Researcher: This site on a PVC group acyl-CoA thioesterase mixes an exposed strand, greasy side chains, positive charges and histidines. A binder has to cover the nonpolar parts while replacing the water it strips from the polar ones.

The target sequence is: MTTPPAAIYVHRFAFPPTAEDENHHVNNVEYVRKLQEAAIAHTRHNGWSPEELHQHGWTWVVRSHHIEYLQPCRANQDIALLTWVANFKKIRSLRKYQFIRLADRAILANAQTDWIFLDAHRNRPIRIPPQVLAAYVIVTDAHAAHYATQICDT

The starting 70-residue minibinder is: MKKTKTVTFKDHNGKERTVEVTVDVDEPDSVYAIPADYWTDEDGNKWEVDVQVVIDEDSNVTLKGYVYKI

Here is the predicted structure of the unmutated complex.
Amino acid sequence: MTTPPAAIYVHRFAFPPTAEDENHHVNNVEYVRKLQEAAIAHTRHNGWSPEELHQHGWTWVVRSHHIEYLQPCRANQDIALLTWVANFKKIRSLRKYQFIRLADRAILANAQTDWIFLDAHRNRPIRIPPQVLAAYVIVTDAHAAHYATQICDT
Amino acid sequence: MKKTKTVTFKDHNGKERTVEVTVDVDEPDSVYAIPADYWTDEDGNKWEVDVQVVIDEDSNVTLKGYVYKI
């Protein structure tokens, strides 16, 4: 049996107390770690785990992250990190994210990652194969925003 | 160049519906989505259709509508 692909992936977690800085707020660098964790979890869920890609001689690498920190948070608060693919263009994928605190539905941060698809053996960009593209349904910002209001009610 | 295309999709009840979307055929080898329509059913549930746009390396366009409850 196969698990249906997810258009929007929800990564639920809480930051540990060790992630807090001297101001008792989660350190901004810890958000970056969660972006990569959520992206990998989504790709694994949709059938293209890092291990599966590597078996084909493929890999994704990050070109850049952009993060806007809107509200601080504390350790042990329940967070839903939503992630989705906004588009594919040749060798690139734009992935977007939203961090939501579940208790009050606060949007803590918005982010995006520009990913580049490589031939892992040659370490060179290559066009994204059709079977990788086919694993995803592209999500609009409007759809993600509507979805976010629904998941906080569960 | 932007061109208007009609997409047929099945709504939340399986009934065929159509929407129009505008695609940029000068952007080959790309995949993106357009929020194309919203509606409310008889029970008050709200729905949207997003049109997934696939433009291959030869600029051939494939369109598919995905319906979501919101």

Modeller: Every structure and binding effect we discuss is computed rather than measured. Each trial makes a swap in the best design so far, the template, and is judged against it.

Researcher: Binder Val31 pairs its backbone with target Phe88 and nestles against Phe88, Leu133 and Ile138. Is Val31Ser a gain or a loss for binding?

Modeller: A predicted wash, so the template stays. Serine loses Leu133 and Ile138 but keeps the Phe88 contact and backbone hydrogen bond, which may matter more.

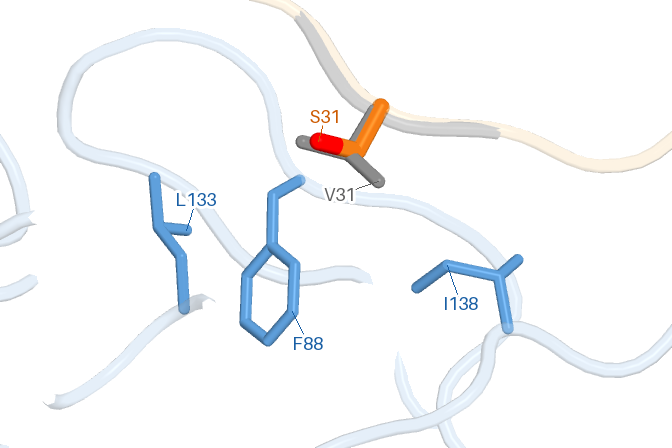
Val31Ser beside target Phe88, Leu133 and Ile138, with the old side chain gray, the new one orange and target residues blue. Dashes in these pictures mark polar contacts in a single prediction; some don't hold up in repeat predictions, and the text doesn't count them.

Researcher: Binder Ala33 rests on target Ile138. Does Ala33Gln bind more tightly or more loosely?

Modeller: Far more loosely, by prediction. No reliable bound arrangement emerges, so new contacts are unknown. Glutamine probably needs more room than a methyl group's space allows.

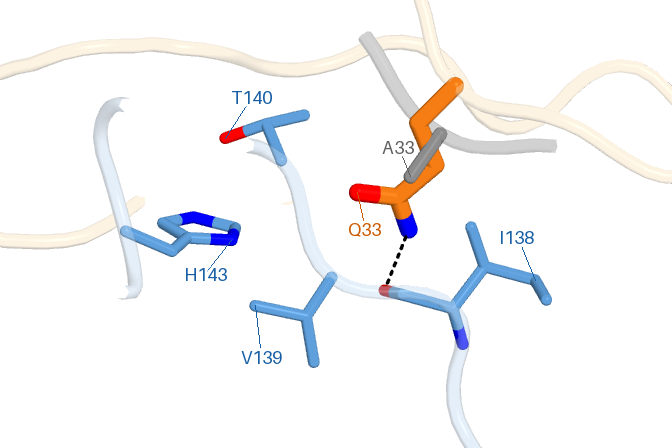
Ala33Gln with target Ile138, Val139, Thr140 and His143.

Researcher: At that same contact with target Ile138, is Ala33Glu good or bad news?

Modeller: Very bad news for predicted binding, again without a dependable pose. Both replacements are long and polar, suggesting trouble beyond charge alone. Alanine stays.

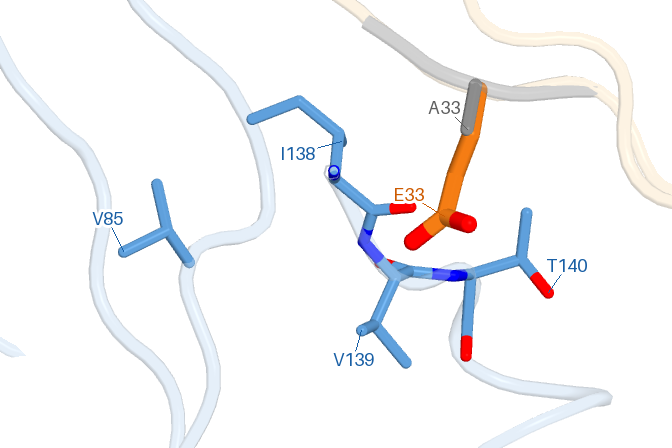
Ala33Glu laid onto the template's pose, with target Val85, Ile138, Val139 and Thr140.

Researcher: Binder Asp29 lies against target Lys90, pairs backbones with it, and forms a salt bridge with Arg127. Does Asp29Glu make a weaker or stronger partner?

Modeller: Neither, as modelled, so aspartate remains. Glutamate keeps those interactions and also leans on Arg127. Either acid apparently reaches well enough.

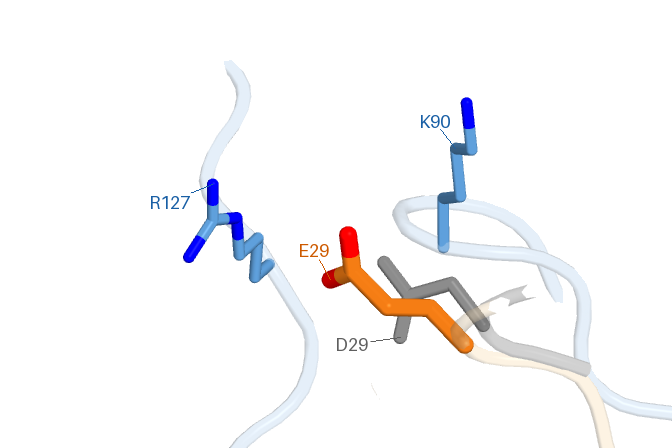
Asp29Glu with target Lys90 and Arg127.

Researcher: Glu57, in a binder loop, also touches target Arg127 and forms a salt bridge with it. Is complex formation favoured or disfavoured by Glu57Phe?

Modeller: It is predicted to be about unaffected, and the template holds. The ring meets Arg127 without a salt bridge, while binder Ser30 gains contact with target Lys89. The bridge may be dispensable.

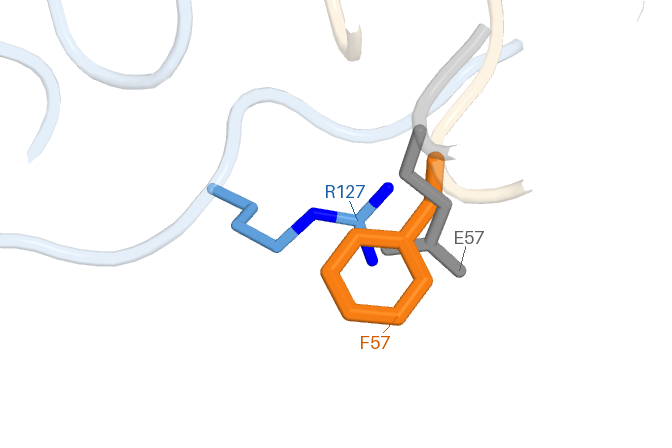
Glu57Phe with target Arg127.

Researcher: Glu57Gly removes that side chain facing target Arg127 altogether. Gain or loss?

Modeller: Seemingly neither in the predictions, so glutamate stays. Glycine only grazes Arg127. The charge pair probably adds little, as is common where water competes for both partners.

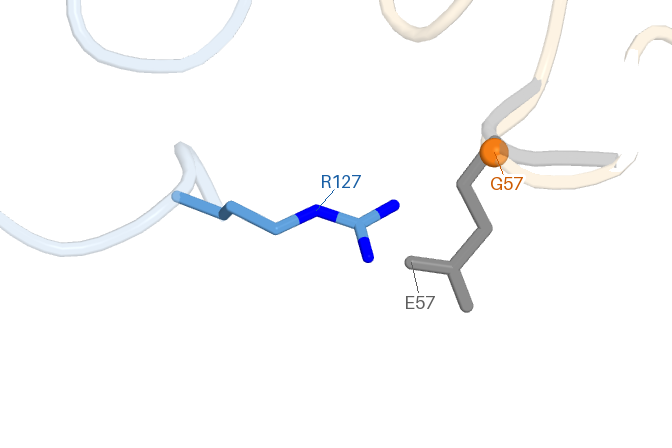
Glu57Gly with target Arg127.

Researcher: Binder Tyr68, on the fifth strand, sits against target His143. Is Tyr68Leu tighter or looser?

Modeller: Computed affinity roughly matches the template, which stands. Leucine still meets His143, so a ring seems unnecessary. Elsewhere, binder Ser30 gains contact with target Lys89, and binder Lys69 gains a backbone hydrogen bond to target His146.

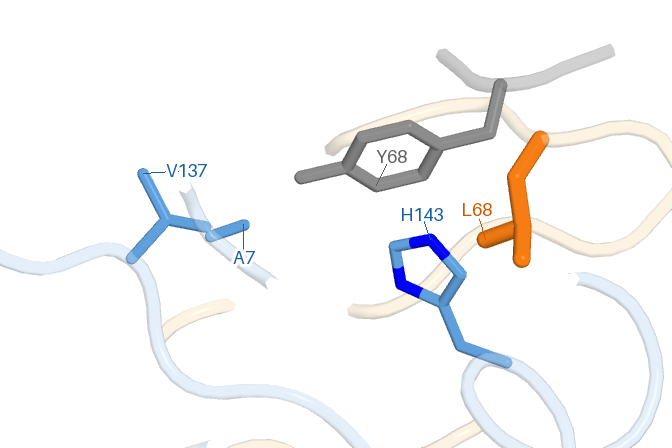
Tyr68Leu with target Ala7, Val137 and His143.

Researcher: Binder Asp50, on the fourth strand, hydrogen-bonds to target His143. Is Asp50Tyr good or bad news?

Modeller: Bad news: predicted binding suffers. Tyrosine touches target Ile138, Thr140 and His143, hydrogen-bonding to His143 and the Ile138 backbone, but binder Gln52 loses its packing against Ile138. The new contacts may not repay losing the acid and disturbing a neighbour.

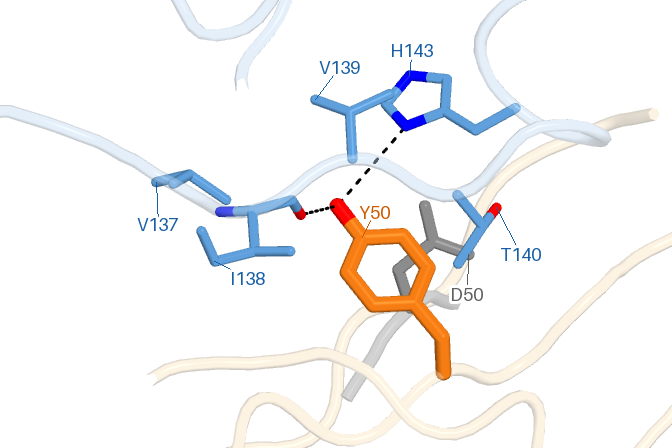
Asp50Tyr with target Val137, Ile138, Val139, Thr140 and His143.

Researcher: Binder Ser30, on the third strand, only brushes target Phe88 and Lys89. Does Ser30Thr make a weaker or stronger partner?

Modeller: Stronger, the prediction says, and it becomes the template. Threonine's contacts are just as faint and don't explain this. Its branched side chain favours strand geometry, which could steady the backbone pairing on either side.

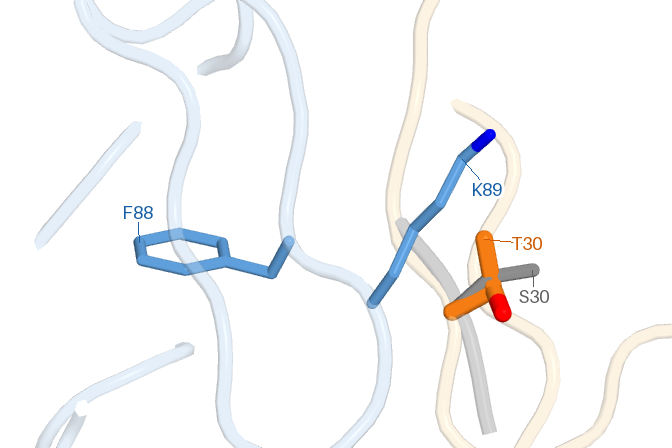
Ser30Thr with target Phe88 and Lys89.

Researcher: Binder Gln52 hydrogen-bonds to the backbone of target Ile138. Does Gln52Tyr favour or disfavour the complex?

Modeller: The modelled complex is strongly disfavoured, with no trustworthy placement of the binder. A bulky, rigid ring probably cannot reproduce the flexible amide's hydrogen bond. Glutamine stays.

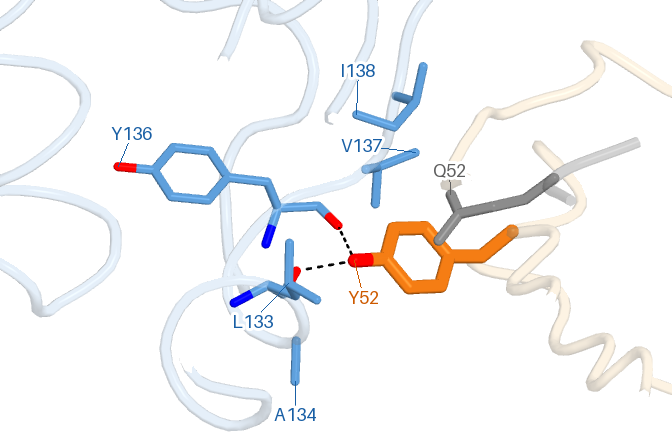
Gln52Tyr with target Leu133, Ala134, Tyr136, Val137 and Ile138.

Researcher: In this template, binder Asp50 touches and hydrogen-bonds to target Thr140. Is Asp50Thr a gain or a loss?

Modeller: A predicted loss. Threonine touches Thr140 without the hydrogen bond, and binder Pro35 loses contact with that residue. Since tyrosine also does worse, the position seems to prefer aspartate's compact carboxylate.

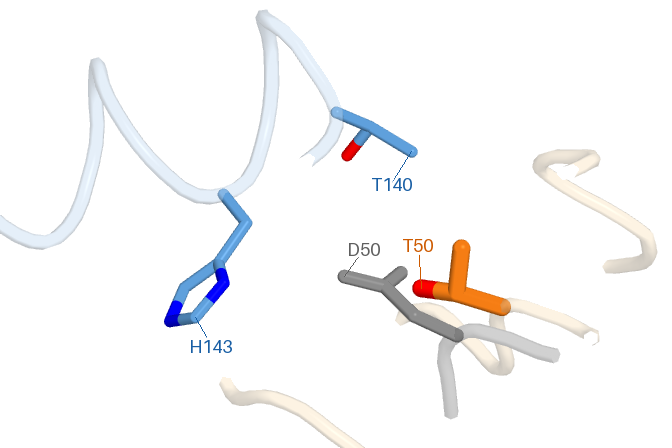
Asp50Thr with target Thr140 and His143.

Researcher: Binder Glu57 still forms its salt bridge with target Arg127. With Ser30Thr in place, is Glu57Gly tighter or looser?

Modeller: Neither, by prediction, and the template is unchanged. Glycine hardly reaches Arg127, binder Gln52 gains contact with target Val137, and binder Pro35 loses target Thr140. The bridge again looks optional.

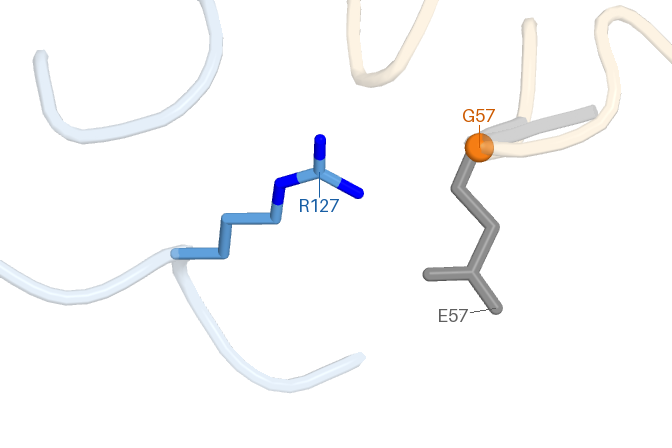
Glu57Gly with target Arg127.

Researcher: Binder Tyr38, on the third strand, just skims target Ala142. Is Tyr38Lys good or bad news?

Modeller: Good news: predicted binding rises, and the swap joins the template. Lysine makes no persistent target contact, though binder Gln52 gains target Val137. That also happens with Glu57Gly without benefit, so the contacts leave this unexplained. Lysine may simply suit an exposed position.

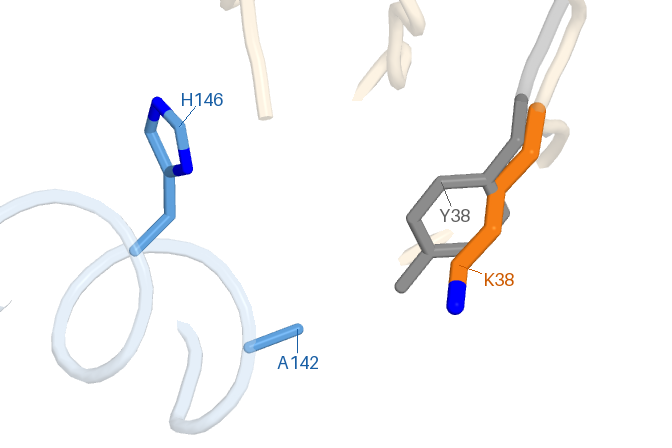
Tyr38Lys with target Ala142 and His146.

Researcher: Binder Val31 still pairs with target Phe88 and touches Phe88, Leu133 and Ile138. Does Val31Ser make this template a weaker or stronger partner?

Modeller: Apparently neither, as computed, so valine stays. Serine keeps the backbone bond and contact with Phe88 and Ile138, losing Leu133. Strand pairing again seems to count more than the greasy side chain.

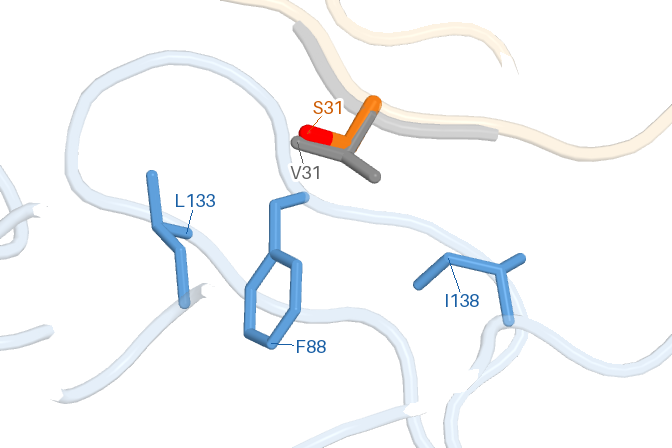
Val31Ser with target Phe88, Leu133 and Ile138.

Researcher: Binder Lys69 makes a backbone hydrogen bond to target His146. Is complex formation favoured or disfavoured by Lys69Thr?

Modeller: It is expected to be about the same, and lysine remains. Threonine rests against His146 without the hydrogen bond, perhaps an even exchange.

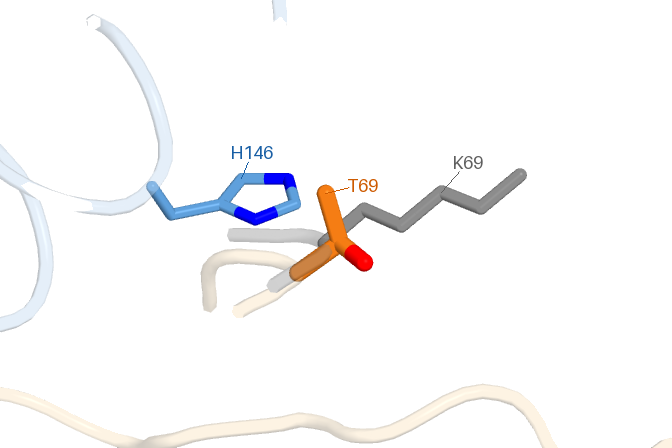
Lys69Thr with target His146.

Researcher: Binder Glu48, on the fourth strand, now has only glancing contact with target Thr140, Ala142 and His143. Is Glu48Lys a gain or a loss?

Modeller: A predicted gain, carried into the template. Lysine only brushes target Ala142 and His146, while binder Tyr66 gains contact with target His143. That contact may help, as may longer-range effects of reversing the charge, although lysine forms no salt bridge with the target.

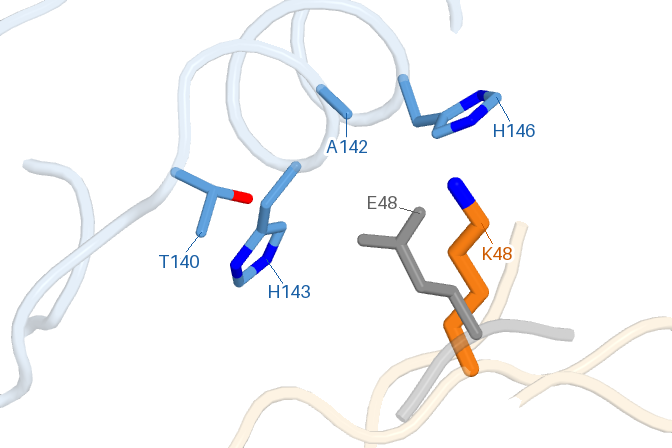
Glu48Lys with target Thr140, Ala142, His143 and His146.

Researcher: Ile70, at the binder's C-terminus, lies against target His146. Is Ile70His tighter or looser?

Modeller: Looser, as modelled, so isoleucine stays. Histidine still meets His146, and binder Lys69 regains its backbone bond there, but binder Tyr66 loses target His143. A nonpolar side chain may seat this end better.

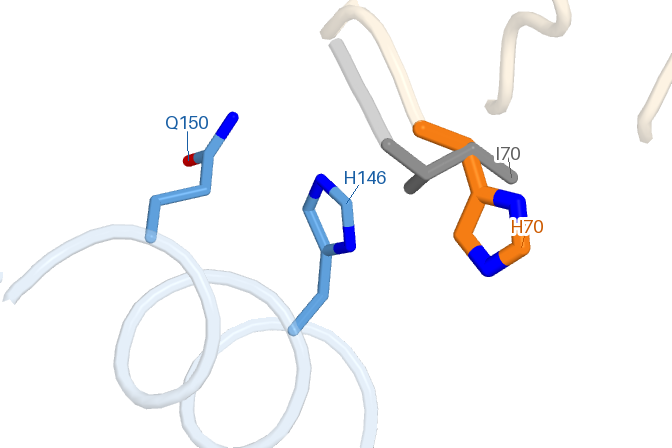
Ile70His with target His146 and Gln150.

Researcher: Which design comes out best overall?

Modeller: Ser30Thr+Tyr38Lys+Glu48Lys, which has a confidently modelled interface and is predicted to bind far better than the start.

Its sequence is: MKKTKTVTFKDHNGKERTVEVTVDVDEPDTVYAIPADKWTDEDGNKWKVDVQVVIDEDSNVTLKGYVYKI

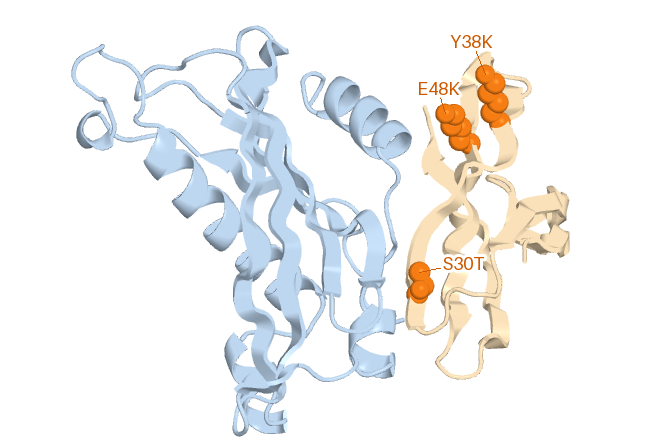
The whole final complex, with the target pale blue, the binder pale orange and the side chains of Ser30Thr+Tyr38Lys+Glu48Lys as orange spheres.

Researcher: What does this target want from a binder?

Modeller: The predictions favour a strand that pairs through binder positions 29 and 31 with target Lys90 and Phe88, together with a close fit around target Ile138 and Thr140. That fit calls for tiny alanine at binder position 33, glutamine at 52 to reach the Ile138 backbone, and aspartate at 50 to bond with Thr140, which binder Pro35 also touches. Binder Tyr66, Tyr68 and Ile70 cover target His143 and His146, with leucine tolerated at 68.

Around the rim, they favour threonine at binder position 30 and lysine at 38 and 48, despite little direct contact. Position 29 accepts either acid, 31 accepts serine, and 57 can do without its salt bridge. They argue against long polar residues at 33, tyrosine at 52, tyrosine or threonine at 50, and histidine at 70. Extra contacts alone do not ensure better predicted binding.